The binder covers a broad surface of a peptidyl-prolyl cis-trans isomerase from Coriobacteriia: a hydrophobic patch rich in aromatic residues, and a set of exposed strands beside an acidic loop.

Target sequence: MNMDLGSTVTLVYTGKLEDGTVFGYATEENPMVFQTGMDMAIDGFEKEILAMEGIEGEKKTFTVGQYDAYGEYLDDYVAVIPTHQIPKRDIKVGSRLWMANDEGEPTLGTVIEIEGGNAKFDLNHPLAGKDLTFEVEIKSVEAAPENFVSEHEKRQHMKEQSKLLGGDQGESYR

Starting minibinder, 63 residues: MEEVLERFKKLYEEIEKKGLIVNYSDEKELKELFNKVVEQKNKSGSYEFEFKLGGKTWRIYNL

In silico complex, binder last:
């Protein structure tokens, strides 16, 4: 028996990289709470949670591959910037600066090298290229609301409604 | 002092403690708050540096 889509799950977890480094966690004092079907977590995490039975105390360990998480690491997403053009502040390896591209995509760029009057900024997501292993425990599950409609269902319905109301209208309209 | 910037900073600290990954809705809210801040800074011309990477134009902001 699987958890119902639209359920609100309270859980604790420890998230680890392949080398055992902990990248994140939620504890009983500050647990993770999310509603399934609302695009509130990375796809791979939600898929694995939905496959759980949803009983208080249920535990699961699973790995989300990079393509179901934050994607591959892109070597082309490293910028080399002359240090004299960087804002007047003390930067060092590990310094973080907020950036955005012309498409409105934000990132927190990280200085990974300073050499010869240049700084290298890594614009990849911190977990890009990484498989993520989660050790989770369900603390509670609240049942889905009556007449729940998932974000996926809403998008599919909008596509179908658009077709019926003239989303593909043209000269064939009679 | 902008309320949006303060909310952005607070939310970032909360997400950082959780590892940024598992609470995707908070990450989405963080991006939305940031975009509001940068929209204002772009209008006033108060970004600090512009460069090209990956076929896109990027701007560095002092927040």
């Amino acid at each position: 028996m699987n958890m119902d889509l639209g359920s609100t799950v309270t859980l604790v977890y420890t998230g680890k990289l392949e080398d055992g480094t902990v990248f994140g966690y939620a504890t009983e004092e500050n647990p993770m709470v999310f509603q399934t079907g609302m695009d509130m977590a990375i796809d791979g995490f939600e898929k694995e949670i939905l496959a759980m039975e949803g009983i208080e105390g249920e535990k699961k360990t699973f790995t989300v591959g990079q393509y179901d998480a934050y994607g591959e690491y892109l070597d082309d997403y490293v910028a080399v910037i002359p240090t004299h053009q960087i804002p007047k502040r003390d930067i060092k390896v590990g310094s973080r600066l907020w950036m955005a591209n012309d498409e409105g995509e934000p990132t927190l760029g990280t200085v990974i090298e300073i050499e010869g009057g240049n700084a290298k900024f890594d614009l990849n997501h911190p977990l890009a290229g990484k498989d993520l292993t989660f050790e989770v425990e369900i603390k509670s599950v609240e049942a889905a609301p009556e007449n729940f409609v998932s974000e996926h269902e809403k998008r599919q319905h909008m596509k179908e409604q658009s077709k019926l109301l003239g989303g593909d209208q043209g000269e064939s309209y009679r | 002092m902008e309320e949006v910037l303060e909310r952005f900073k607070k939310l970032y600290e909360e997400i950082e403690k959780k590892g940024l990954i598992v609470n995707y809705s908070d990450e989405k809210e963080l991006k939305e708050l940031f975009n509001k801040v940068v929209e204002q800074k772009n209008k006033s011309g108060s970004y600090e540096f512009e460069f090209k990477l990956g076929g896109k134009t990027w701007r560095i902001y002092n927040l």

The loop between the binder's two helices meets the aromatic patch, while its second strand pairs with the target's backbone from W98 to D102. All structures and binding effects here are computed, and none is measured. Each variant adds binder mutations to the best design so far, initially the starting design.

## Variant 1

Problem: What does E16D+G19Y do to the first helix and the loop after it?

Solution: Predicted affinity decreases. D16 keeps the salt bridge to target R96, and Y19 rests against target F23 and G24, which glycine only grazed. However, binder I21 and Y24 lose target I42 and A41, respectively, so the added ring may displace the loop. The starting design stays.

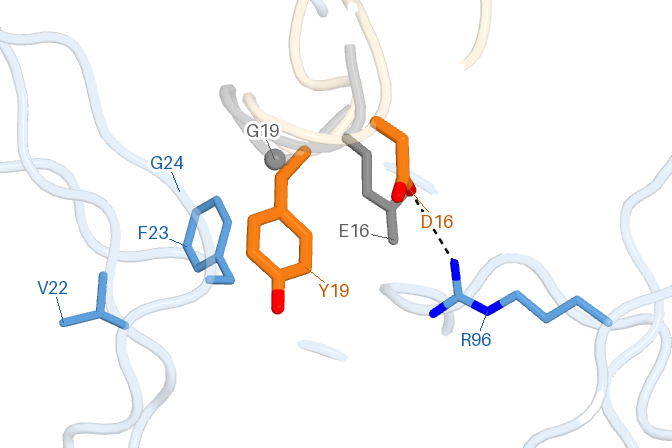
G19Y and E16D, with old side chains gray, new ones orange, and target F23, G24 and R96 blue. These views use one predicted model apiece and draw its polar contacts as dashes; only those that persist from model to model count as bonds in the text.

## Variant 2

Problem: How does W58I+Y61T, in the second strand, fare?

Solution: The modelled interface deteriorates sharply, and the pair is dropped. W58 lay against target M99, A100, N101, T107 and L123, while Y61 paired with target W98 through the backbone. The variant cannot be placed reliably. Losing the broad tryptophan ring is a plausible cause, though neither mutation is isolated.

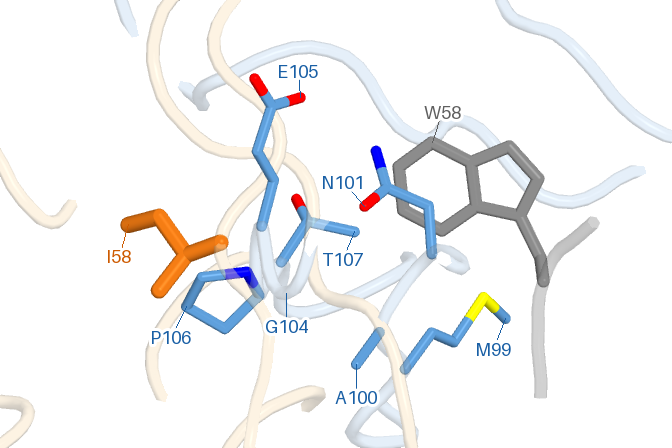
W58I laid onto the earlier pose, near target M99, A100, N101 and T107.

## Variant 3

Problem: What follows from V22I+K56R, in the loop and second strand?

Solution: The pair is predicted to be deleterious and is not kept. V22 nestled against target M32 and F45, whereas the larger I22 only brushes target M40. R56 preserves lysine's salt bridge to target E103 but loses the one to E105.

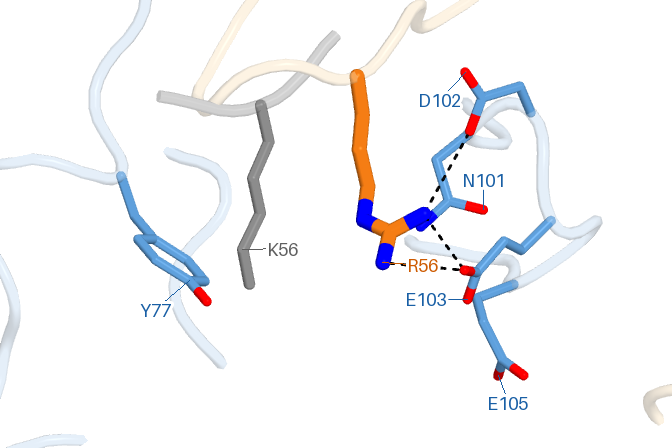
K56R beside target N101, D102, E103 and E105.

## Variant 4

Problem: What about V22S+K56R at the same positions?

Solution: Predicted affinity is about unchanged, so the starting design stays. S22 also gives up target M32 and F45, and R56 forms salt bridges with target D102 and E103. Only position 22 differs from variant 3, suggesting that the loop accommodates small, polar serine more easily than isoleucine.

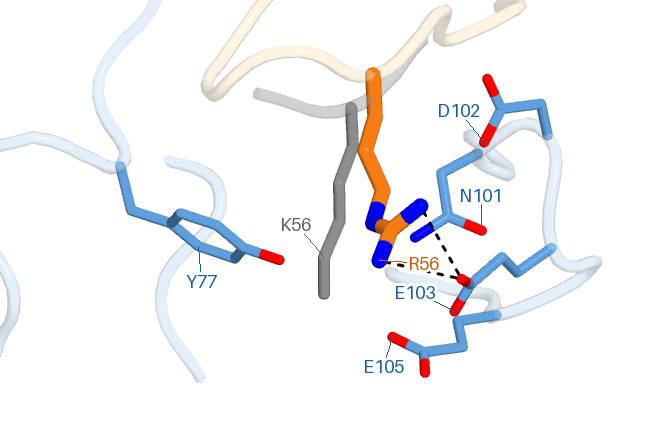
K56R with target Y77, D102, E103 and E105.

## Variant 5

Problem: How do the loop and first strand respond to I21P+F49Y?

Solution: The change is predicted to be neutral and is not adopted. I21 sat among target F23, I42, Y70 and F134, while proline merely skims F23 and Y70. Y49 retains target I81 and adds Q85. A gain may offset a loss, but the two cannot be separated here.

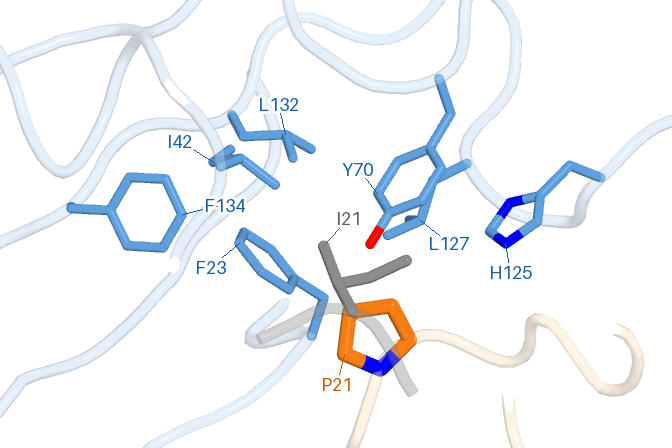
I21P near target F23, I42, Y70 and F134.

## Variant 6

Problem: What does Y12D+W58L do in the first helix and second strand?

Solution: Predicted affinity decreases steeply, and the pair is discarded. Y12 covered target W98 and L108, and W58 lay over target M99 and its neighbours. No dependable pose emerges, perhaps because charged aspartate and smaller leucine cannot replace those aromatic surfaces.

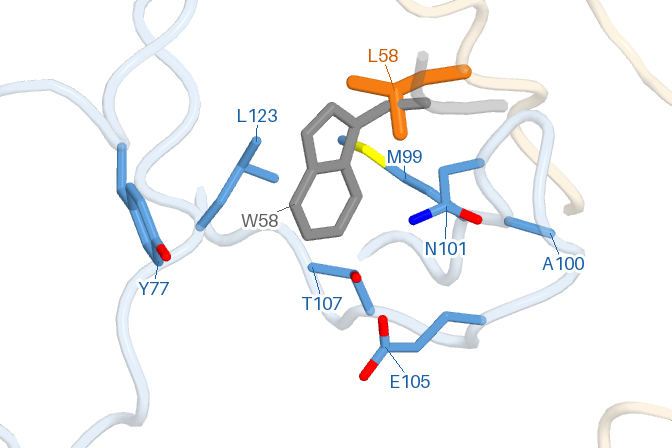
W58L among target Y77, M99, N101, T107 and L123.

## Variant 7

Problem: What comes of K18A+F34L, one mutation in each helix?

Solution: The modelled interface deteriorates, so neither is kept. A18 retains the backbone hydrogen bond to target Y13. F34 spanned target W98, M99, A100 and P106, but leucine reaches only P106, which makes the missing ring the likelier cause.

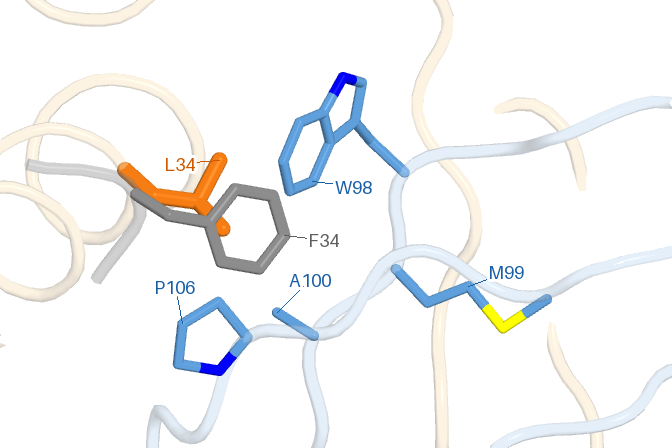
F34L with target W98, M99, A100 and P106.

## Variant 8

Problem: How does the first strand respond to E48D+F51Y?

Solution: This pair is predicted to be deleterious and is set aside. The shorter D48 still touches target P87 but loses the salt bridge to R89. Y51 gains a hydrogen bond to the backbone of target V80 while leaving M99 and L123, possibly a poor trade of hydrophobic packing for a polar contact.

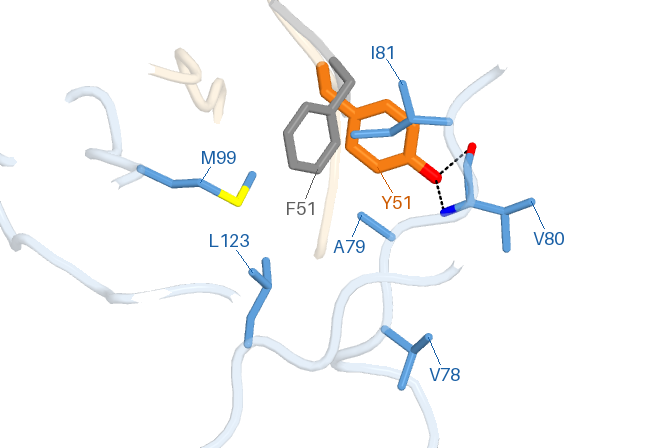
F51Y near target A79, V80, I81, M99 and L123.

## Variant 9

Problem: What is the effect of F49Y+R59P, one mutation in each strand?

Solution: Predicted affinity decreases greatly, and the starting design stays. The variant has no trustworthy pose. F49Y, beside target I81, was tolerated in variant 5, so suspicion falls on R59P. R59 paired with the backbone of target A100, and proline, lacking an amide hydrogen, tends to disrupt such pairing.

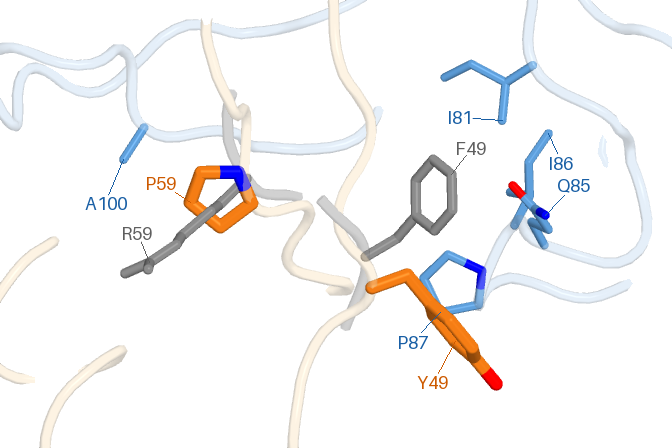
F49Y and R59P with target I81, Q85, P87 and A100.

## Variant 10

Problem: What happens with F8Y+E16D in the first helix?

Solution: The modelled interface deteriorates, and both are dropped. Y8 still lies on target W98, and D16 still pairs with target R96, so local contacts do not explain the result. Farther away, binder I21 loses its packing against target I42 and Y70.

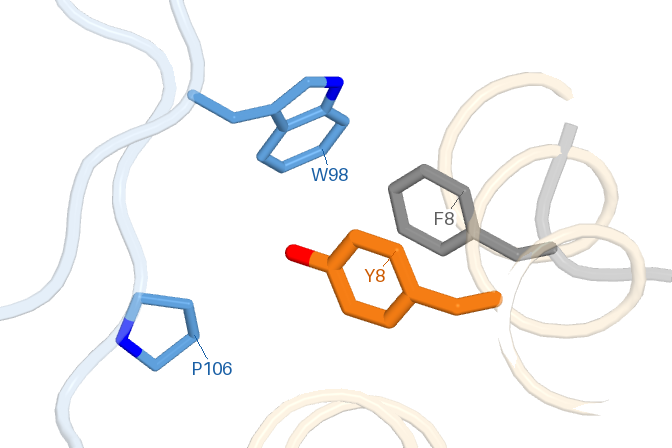
F8Y beside target W98 and P106.

## Variant 11

Problem: How does L20F+V22G, in the loop between the helices, fare?

Solution: Predicted affinity increases, making this the best design so far. F20 keeps leucine's backbone hydrogen bond to target Y70 and adds packing against Y70, H125, P126 and L127. G22 gives up target M32 and F45, but binder I21 now reaches M32, and binder K17 pairs with the backbone of target Y25. Glycine may let the loop settle as the ring covers more surface, though neither mutation is tested alone.

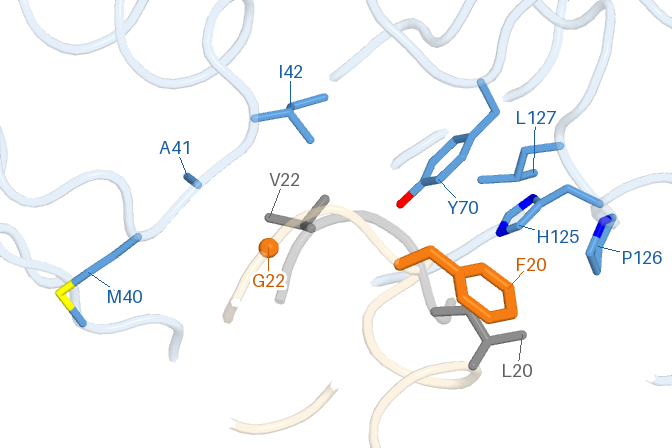
L20F and V22G with target M40, A41, Y70, H125, P126 and L127.

## Variant 12

Problem: With F20 and G22 carried forward, what does I21P+E48Y do?

Solution: It is predicted to be deleterious and is not kept. In this background, I21 contacted target Y13, M32, F45 and F134 and bonded to the backbone of I42. Proline offers only a backbone hydrogen bond to target Y70. That loss probably outweighs Y48's closer contact with target P87.

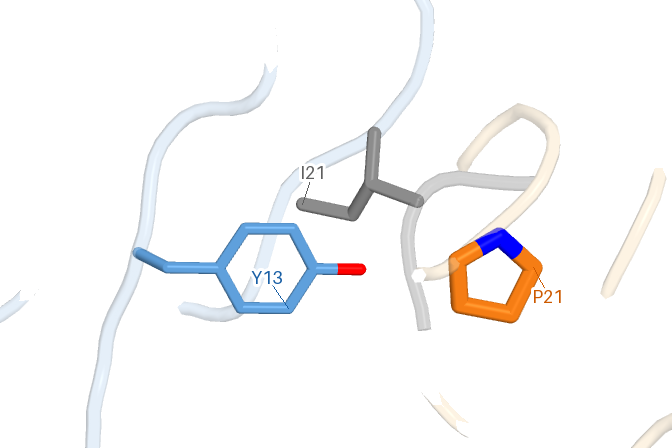
I21P near target Y13, with the old binder laid onto the new pose.

## Variant 13

Problem: What does V37I+E48L do in the second helix and first strand?

Solution: The modelled interface improves, and this becomes the best design so far. E48, without its salt bridge to target R89 since variant 11, only grazed target Q85 and P87. Leucine sits against P87, plausibly a better match for that nonpolar ring. Position 37 has no lasting target contact before or after, but could contribute indirectly.

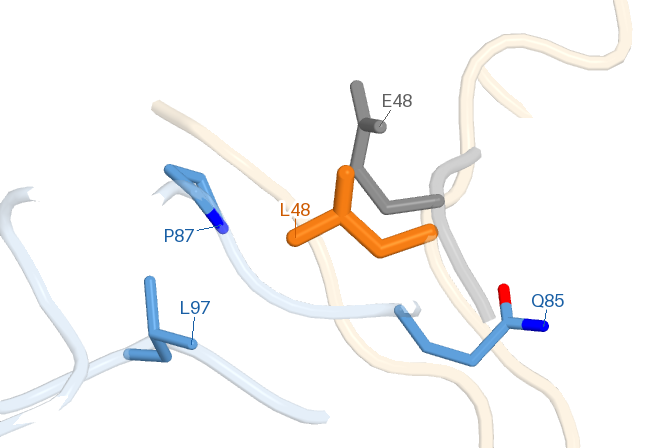
E48L with target Q85, P87 and L97.

## Variant 14

Problem: With I37 and L48 also in place, how does N23L+F34K fare?

Solution: Predicted affinity decreases sharply, so the pair is dropped. In the loop, position 23 remains at the fringe of the interface. F34 covered target W98, A100, E105 and P106, whereas lysine keeps only P106. The binder shifts, losing backbone bonds to target Y25 and I42.

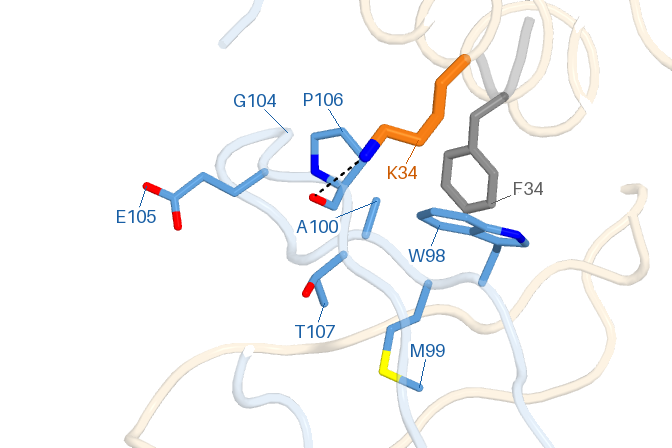
F34K near target W98, A100, E105 and P106.

## Variant 15

Problem: How do the helices respond to K10E+F34K?

Solution: The pair is predicted to be strongly deleterious and is discarded. Position 10 makes no consistent target contact with either charge, and K34 holds none of phenylalanine's partners. The pose shifts again, suggesting that the ring helps seat the binder.

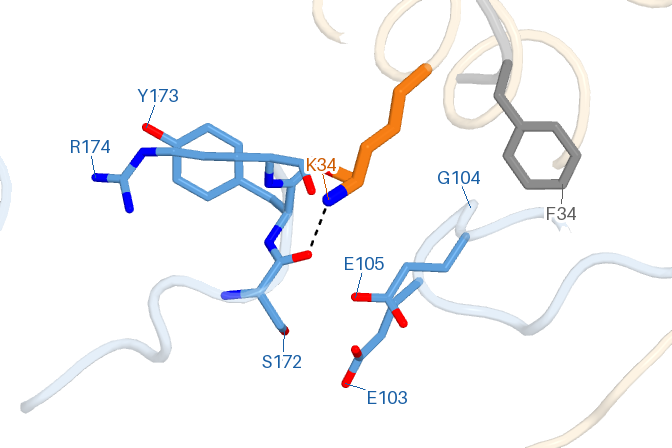
F34K near target E103, G104 and E105, with the old binder laid onto the new pose.

## Variant 16

Problem: What about F34K+G54K, which also alters the turn between the strands?

Solution: The modelled interface deteriorates severely, and neither mutation is kept. Unlike glycine, K54 engages target D76 and Y77, forming a salt bridge with D76. K34 touches target W98 and P106 but loses A100 and E105. F34K has accompanied a large decline with three different partners, making it the probable cause.

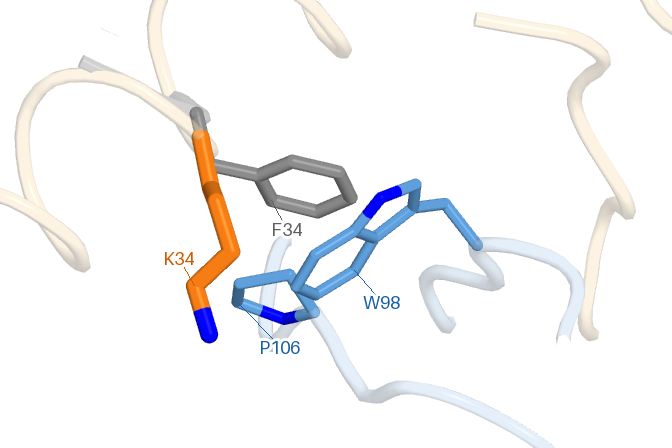
F34K beside target W98 and P106, with the old binder laid onto the new pose.

## What the target wants

The overall best design is variant 13, carrying L20F+V22G+V37I+E48L. Its interface is modelled with confidence and is predicted to be far better than the starting one.

Final sequence: MEEVLERFKKLYEEIEKKGFIGNYSDEKELKELFNKIVEQKNKSGSYLFEFKLGGKTWRIYNL

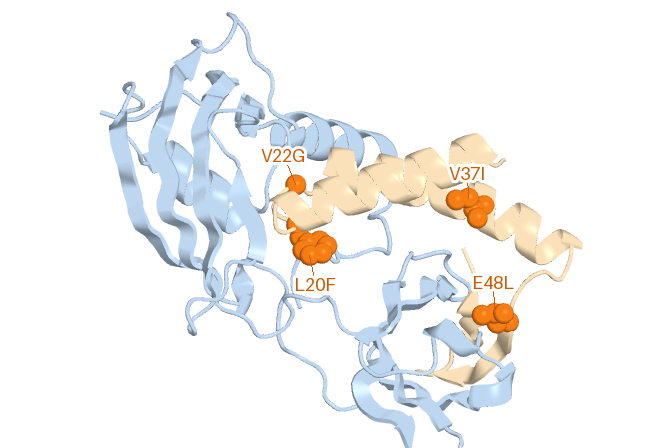
The final complex, with the target pale blue, the binder pale orange, and side chains that differ from the start as orange spheres.

In the binder's loop, the predictions favor aromatic F20 against target Y70 and H125 to L127, hydrophobic I21 reaching target F45 and F134, and a small residue at 22. Along the target's strands, they favor binder F34 over target W98 and P106, with binder F51 and W58 against target M99 and L123. Nonpolar L48, introduced together with I37, appears to suit target P87.

Binder residues 57, 59 and 61 supply the backbone pairing with the target. The predictions argue against proline in that strand, smaller side chains at 58, and leucine or lysine at 34, as well as proline at 21 in the final loop. Because the mutations come in pairs, each of these preferences remains an inference.